The target is a DUF2116 family Zn-ribbon domain-containing protein from Bacteroidota: MKSNKRKCLYCNDILKGRSDKKFCSPDCKSAYHNQRTNIQEDYIKAINKQLRKNRSALKKACPWGKATVRKEFLKQMGMDFKHLTHTWRTENNNLYFFCYDYGYMQIDDPKKVLIIQKQDYMDNHTKTG

The starting design is an 85-residue helical minibinder: NRNARMGREIASKIEEILANIGKMSKAEKYEGYQLSINMGAHLLEHIDDSRLRSVKAKVDEADTPELVPLLAQLAQAMREWAARQ

Predicted starting complex, target first:
Amino acid sequence: MKSNKRKCLYCNDILKGRSDKKFCSPDCKSAYHNQRTNIQEDYIKAINKQLRKNRSALKKACPWGKATVRKEFLKQMGMDFKHLTHTWRTENNNLYFFCYDYGYMQIDDPKKVLIIQKQDYMDNHTKTG
Amino acid sequence: NRNARMGREIASKIEEILANIGKMSKAEKYEGYQLSINMGAHLLEHIDDSRLRSVKAKVDEADTPELVPLLAQLAQAMREWAARQ
């Protein structure tokens, strides 16, 4: 009866010895954990890549430091509005979403956003501090 | 006239974008559209011309398939305004 044979989590060979053994060797244990670490690192790299794409789209849409832009155009340029690095709130309670040194704010027209480039005064004007 | 020179330079950049549109990737096309819109808005911060403003308003409200001919009209309006200066 071959059912329920325990197998190495990495190489899938049949395990011998203790019932709590998960790997046939230290090499397989290391390879398994390296594989899982690589999957996690790939996820982080994908988010970082998307953040850089967002910044590139915002920069290209904002050559003079301030611009109103259609969300559709930003999306077609590679923008993903779900990814940002931080927020910044003005004294007038306007909320900007930043991808590094470029940010955007929702305006009255739901199809458009206002893009700004980060300025030096924004580093010194946090209202939460 | 500095503003007239800017109007001709912006018109030339829009015309170049439109001349190359067939070679552009999807992302490059949308970048070109947005840059053209931004340049039109930039010129209108410095000059007052009713025809240019009217064409720009049509560009701002146009659906994407309509943009190429309207941006061509925008560049033409910029050149016609500059020629009157």

The site on the target has a helical part, including Lys60, Ala61, Glu72, Phe73, Gln76 and Met77, a loop carrying Pro63 and Trp64, and a strand running from Ala67 to Arg70. The binder lays helix 2 across this surface, while the end of helix 3, the following loop and the start of helix 4 meet target Arg70, Glu72 and Phe73.

Nothing here is measured: every structure and outcome is a computed prediction. Each trial mutates the current lead, initially the starting design, and is compared with it.

## Trial 1: Tyr30Arg and Gln34Glu

Is the variant with Tyr30Arg and Gln34Glu predicted to bind more tightly than the current lead?

Result: No, far less tightly. On helix 2, binder Tyr30 rests against target Phe73 and Gln76, while Gln34 touches target Ala61, Val69 and Phe73 and hydrogen-bonds to the Thr68 backbone. The variant cannot be placed reliably. Charges probably suit this largely nonpolar patch poorly, though neither mutation can be blamed individually.

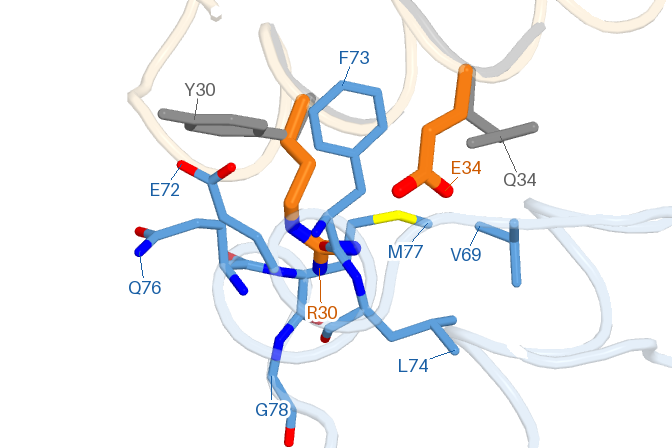
Tyr30Arg and Gln34Glu are overlaid on the earlier pose near target Val69, Phe73 and Gln76, with old side chains gray, new ones orange and target residues blue. Only one of the repeated predictions is pictured each time, with dashes for its possible hydrogen bonds; the description keeps to bonds found in a majority of the models.

## Trial 2: Thr64His

What does Thr64His do to the predicted strength of the complex?

Result: Weakens it. Binder Thr64, at the start of helix 4, hydrogen-bonds to target Glu72, whereas histidine makes no consistent contact. The short hydroxyl side chain seems to meet the carboxylate in a way the larger ring cannot.

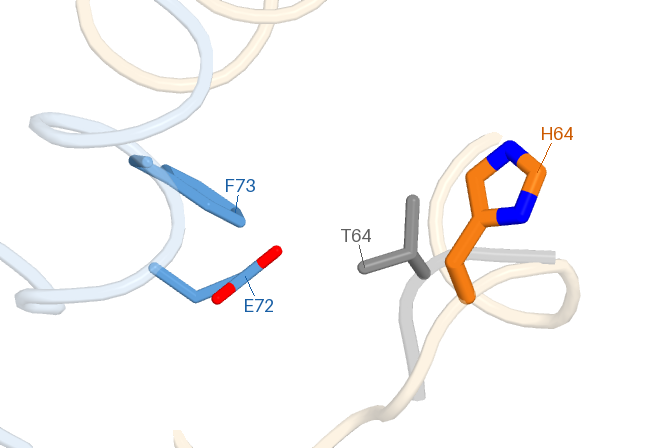
Thr64His is shown with target Glu72 and Phe73.

## Trial 3: Tyr33Gln and Met39Asp

Are Tyr33Gln and Met39Asp together a gain, a loss or neutral for predicted binding?

Result: A large loss. These helix 2 residues each cover an aromatic group on the target, Tyr33 against Phe73 and Met39 against Trp64. With polar replacements, no dependable arrangement emerges. Losing nonpolar contact with either ring could be responsible.

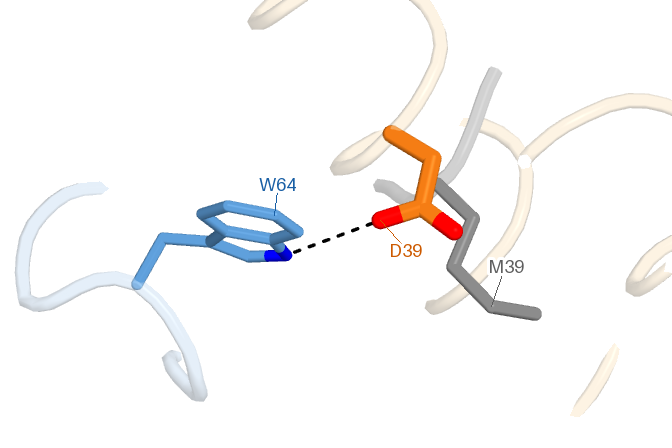
Met39Asp is shown beside target Trp64.

## Trial 4: Glu31Ile and His42Gly

In short, what is the expected effect of Glu31Ile with His42Gly?

Result: Expected to diminish binding. On helix 2, Ile31 touches target Lys60 and Met77 as glutamate does, but Gly42 gives up histidine's contact with target Trp64. Binder Asn38 also loses its hydrogen bond to the target Ala61 backbone, although binder Tyr30 picks up target Met77. Uncovering the tryptophan and loosening the helix with glycine are plausible costs, but the mutations are not tested separately.

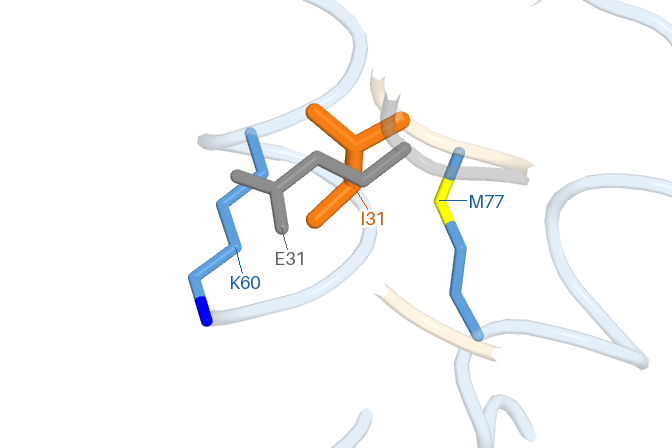
Glu31Ile is shown with target Lys60 and Met77.

## Trial 5: His42Val and Ala62Gln

Do His42Val and Ala62Gln give tighter modelled binding than the current lead?

Result: No, much weaker binding, with no settled position on the target. In the current lead, His42 leans on target Trp64, and loop residue Ala62 hydrogen-bonds through its backbone to target Arg70. Valine may be too short for the tryptophan, or glutamine may disturb the loop's shape.

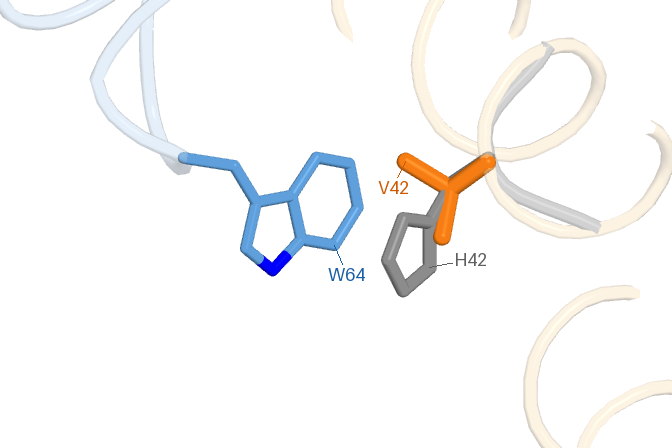
His42Val is overlaid on the earlier pose beside target Trp64.

## Trial 6: His42Tyr and Val59Asp

What do His42Tyr and Val59Asp do to the computed strength of the complex?

Result: Weaken it greatly, leaving the binding geometry uncertain. Tyrosine could in principle replace binder His42 against target Trp64. Binder Val59, in helix 3, offers its backbone to target Arg70, and swapping its nonpolar side chain for a charge may unsettle that helix. The pair leaves both mutations under suspicion.

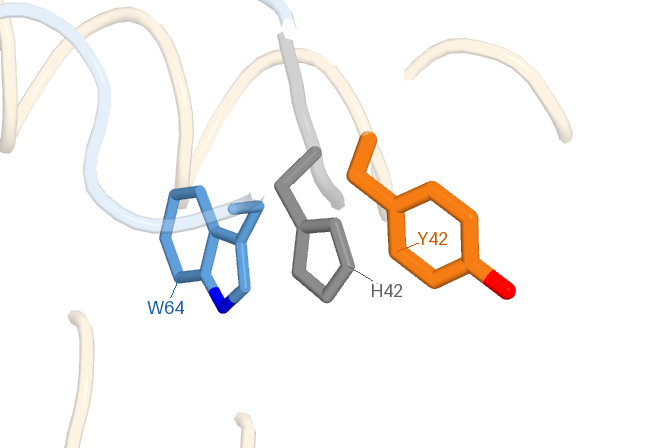
His42Tyr is superimposed on the earlier pose next to target Trp64.

## Trial 7: Tyr30Ser and Asp60Ile

Would you label Tyr30Ser with Asp60Ile a predicted gain, loss or neutral change?

Result: A large loss. Binder Tyr30 contacts target Phe73 and Gln76, and the backbone of Asp60, in helix 3, bonds to target Arg70. The variant's contacts are too uncertain to read. Serine may be too polar beside the phenyl ring, or branched isoleucine may distort the helix end.

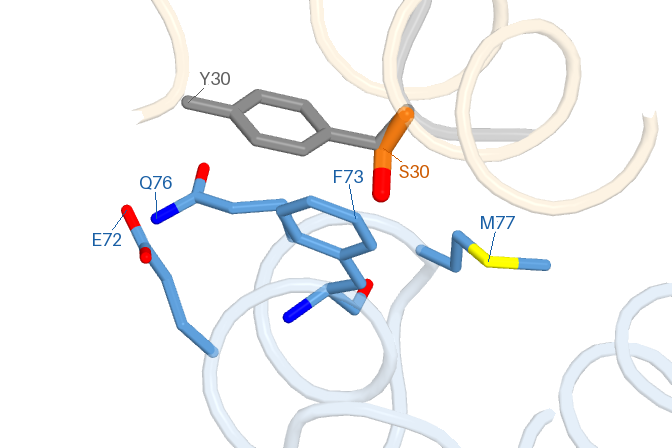
Tyr30Ser is overlaid on the earlier pose near target Phe73, Gln76 and Met77.

## Trial 8: Ala27Gly

What effect should we expect from Ala27Gly?

Result: Expected to diminish binding sharply. Binder Ala27 only grazes target Gln76 and Met77, yet without its methyl group no convincing complex forms in the prediction. So slight a contact hardly explains this; glycine's flexibility may destabilize helix 2.

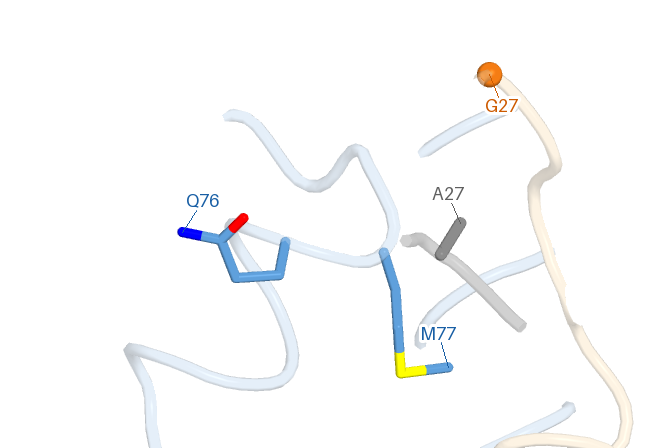
Ala27Gly is laid over the earlier pose beside target Gln76 and Met77.

## Trial 9: Met39Val and Thr64Asn

With Met39Val and Thr64Asn, is the binder predicted to hold the target more tightly?

Result: No, far less tightly. Binder Met39 lies against target Trp64 and binder Thr64 bonds to target Glu72, but the variant finds no clear placement. Valine is still nonpolar and asparagine still polar, which suggests that reach and shape matter at one or both positions.

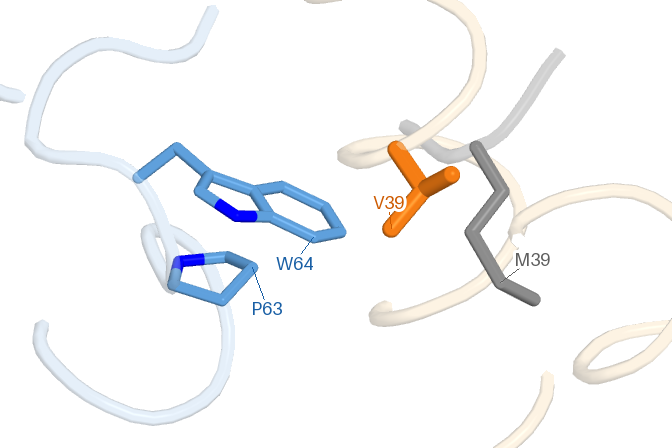
Met39Val is shown with target Pro63 and Trp64.

## Trial 10: Gln34Lys and Asp60Phe

How do Gln34Lys and Asp60Phe change the modelled strength of the complex?

Result: They weaken it severely. Both original residues hydrogen-bond to the target strand, Gln34 to the Thr68 backbone and Asp60, through its own backbone, to Arg70. No trustworthy pose remains. Lysine may be unwelcome among nonpolar groups and near that arginine, though phenylalanine could contribute too.

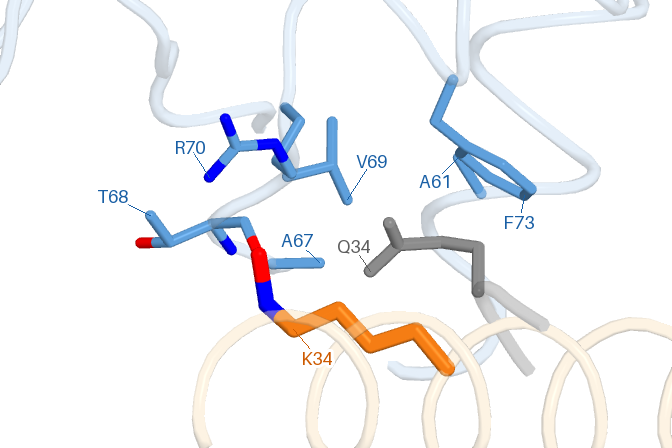
Gln34Lys is shown among target Ala61, Thr68, Val69, Arg70 and Phe73.

## Trial 11: Ile47Val and Asp63Pro

Gain, loss or neutral: what is predicted for Ile47Val with Asp63Pro?

Result: Gain, and this variant becomes the current lead. Both positions lie in binder loops, and residue 47 has no consistent target contact before or after. Pro63 brushes target Arg70, which aspartate does not, and binder Thr64 gains contact with target Phe73. Proline may stiffen the turn into helix 4, but the credit belongs to the pair.

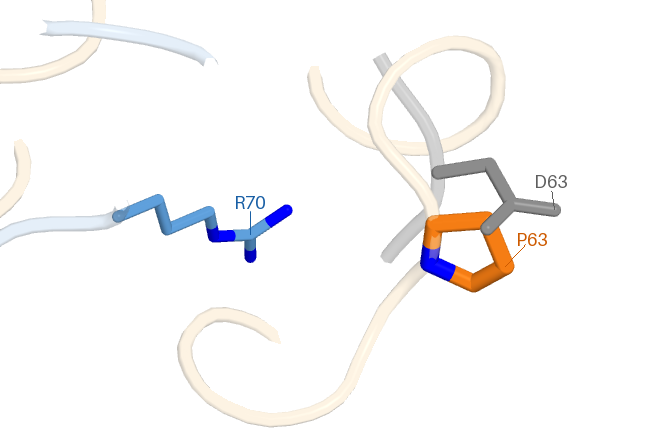
Asp63Pro is shown beside target Arg70.

## Trial 12: Glu61Gln

Briefly, what is Glu61Gln expected to do to binding?

Result: Expected to have essentially no effect, so it is not kept. Binder Glu61, at the end of helix 3, only skims target Arg70, and glutamine makes no lasting contact. The negative charge here apparently contributes little.

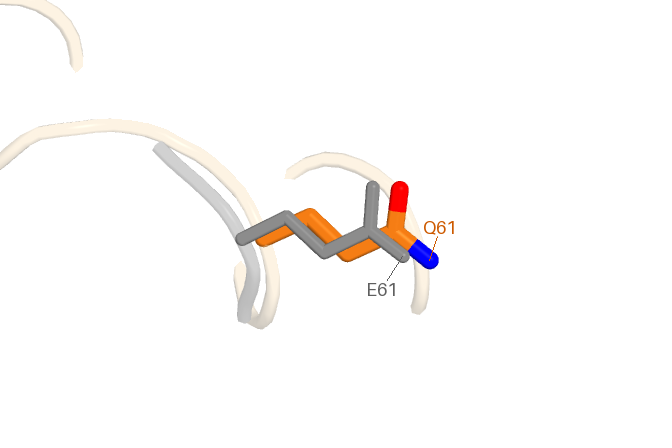
Glu61Gln is shown with no target residue near enough to draw.

## Trial 13: Gln34Phe

Is the Gln34Phe variant predicted to bind more tightly than the current lead?

Result: No, far less tightly, and its placement becomes unreliable. Binder Gln34 fits against target Ala61, Val69 and Phe73, a setting that might seem to invite a hydrophobic ring. Phenylalanine, however, cannot supply the side-chain hydrogen bond to the target Thr68 backbone and may be too bulky. This single mutation shows the position to be sensitive in its own right.

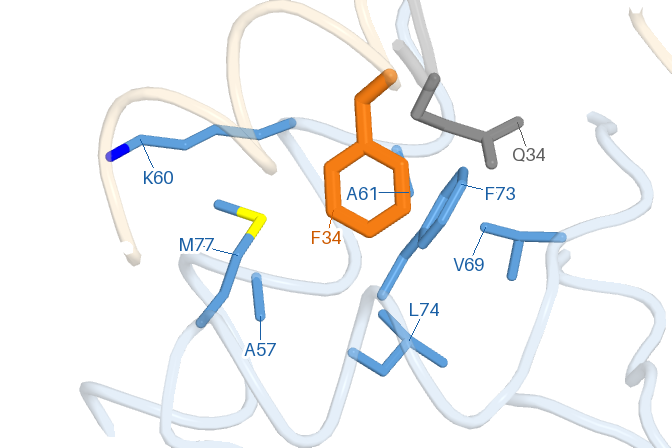
Gln34Phe is shown among target Lys60, Ala61, Val69, Phe73 and Met77.

## Trial 14: Ala27Ser and Val59Trp

What do Ala27Ser and Val59Trp do to the predicted strength of the complex?

Result: Weaken it greatly. Binder Ala27 lightly touches target Gln76 and Met77, and the Val59 backbone bonds to target Arg70; the variant has no well-defined pose. Serine favors helices less than alanine does, and tryptophan may crowd helix 3, so either could disturb the structure behind the interface.

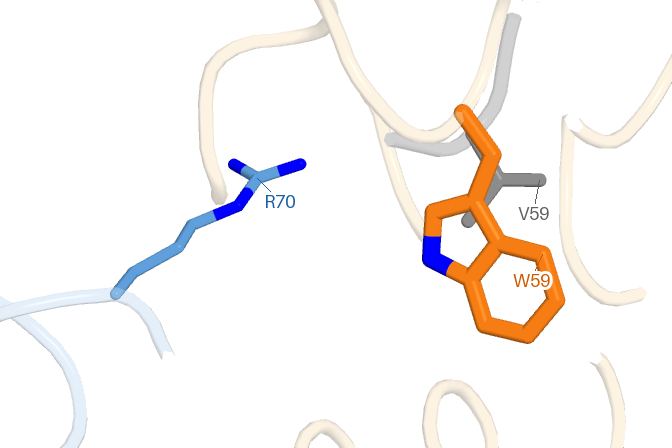
Val59Trp is overlaid on the earlier pose near target Arg70.

## Trial 15: Lys26Gln and Glu61Gln

Is Lys26Gln with Glu61Gln a gain, a loss or neutral for computed binding?

Result: Neutral, and the current lead stays. Binder Lys26, on helix 2, rests against target Gln76, and glutamine hydrogen-bonds to that same residue. Position 61 again loses its faint touch on target Arg70. Either long polar side chain seems adequate at position 26.

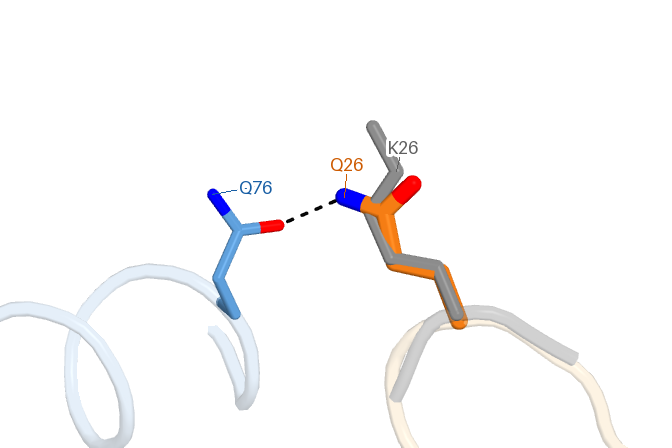
Lys26Gln is shown beside target Gln76.

## Trial 16: Tyr30Arg and Leu67Ile

What is the expected effect of combining Tyr30Arg and Leu67Ile?

Result: Expected to diminish binding greatly. Binder Tyr30 meets target Phe73 and Gln76, while Leu67, on helix 4, meets target Arg70 and Phe73. The variant cannot be positioned with confidence. Arginine brings charge toward the phenyl ring and isoleucine branches closer to the backbone; either might spoil the fit.

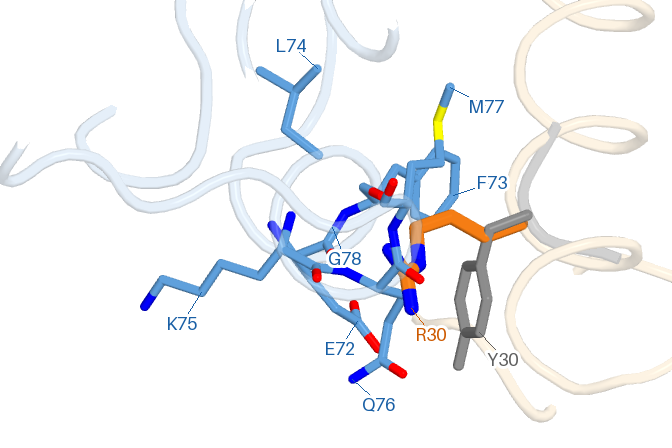
Tyr30Arg is superimposed on the earlier pose near target Glu72, Phe73 and Gln76.

## Trial 17: Tyr30Ala

Does the Tyr30Ala variant bind more tightly than the current lead in the prediction?

Result: Yes, more tightly, and it becomes the current lead. Alanine still touches target Phe73 and Gln76, and binder Gln34 gains a hydrogen bond to the target Arg70 backbone. In exchange, binder Glu31 loses its salt bridge with target Lys60, Gln34 its contact with target Ala61, and Asn38 its contact with target Trp64. A small nonpolar side chain may let helix 2 settle better against the strand. The earlier losses with arginine or serine thus probably reflect their polarity or their partner mutations, rather than the missing ring.

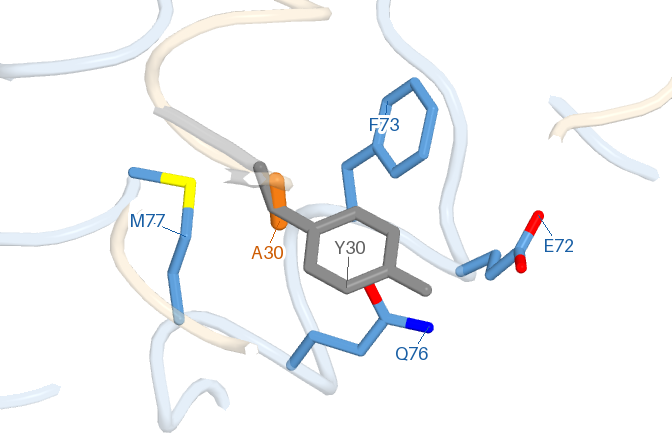
Tyr30Ala is shown with target Glu72, Phe73, Gln76 and Met77.

## Trial 18: Ala72Arg

What does Ala72Arg do to the modelled strength of the complex?

Result: Nothing notable, and it is not carried forward. Neither alanine nor arginine at this helix 4 position makes a persistent target contact, which probably explains why the added size and charge are tolerated.

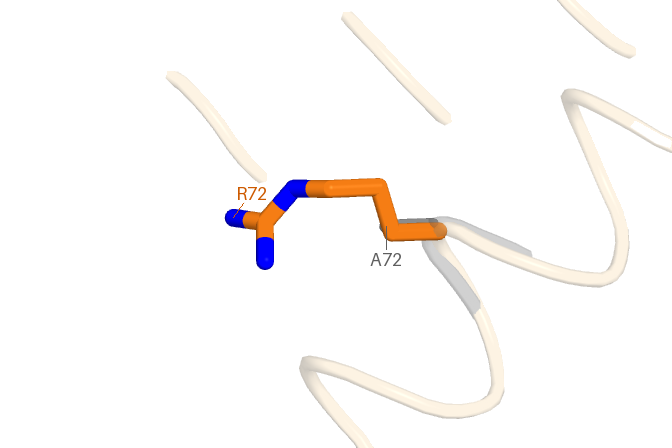
Ala72Arg is shown with no target residue close enough to appear.

## The final design and what the target favors

The best design carries Tyr30Ala, Ile47Val and Asp63Pro and is predicted to bind far better than the start: NRNARMGREIASKIEEILANIGKMSKAEKAEGYQLSINMGAHLLEHVDDSRLRSVKAKVDEAPTPELVPLLAQLAQAMREWAARQ

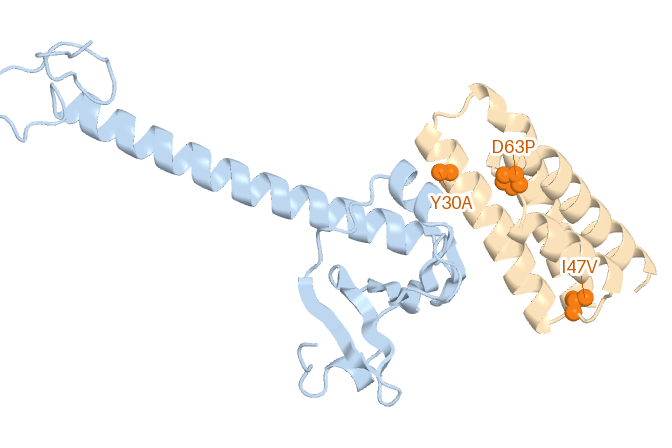
The whole final complex shows the target in pale blue and the binder in pale orange, with side chains that differ from the start as orange spheres.

The predictions favor a stable helix 2 with glutamine at binder position 34, where it lies against target Val69 and Phe73 and hydrogen-bonds to the backbone of Thr68 and Arg70. Around target Phe73 they favor a small alanine at binder position 30, alongside Tyr33 and Leu67. Binder Met39 and His42 offer a long nonpolar chain and a ring to target Trp64. Support for these last four residues comes only from paired mutations.

Target Arg70 is held by the backbone of binder Val59, Asp60 and Ala62, so the shape of this turn appears important. Pro63 is favored in company with Val47, and Thr64 supplies a short hydrogen-bonding side chain for target Glu72. Binder positions 26, 61 and 72 tolerate the changes tried.

The predictions argue most directly against glycine at 27, phenylalanine at 34 and histidine at 64. With less certainty, they also discourage new charges at 30, 34 and 39, shorter side chains facing target Trp64, and bulky or charged replacements for binder Val59.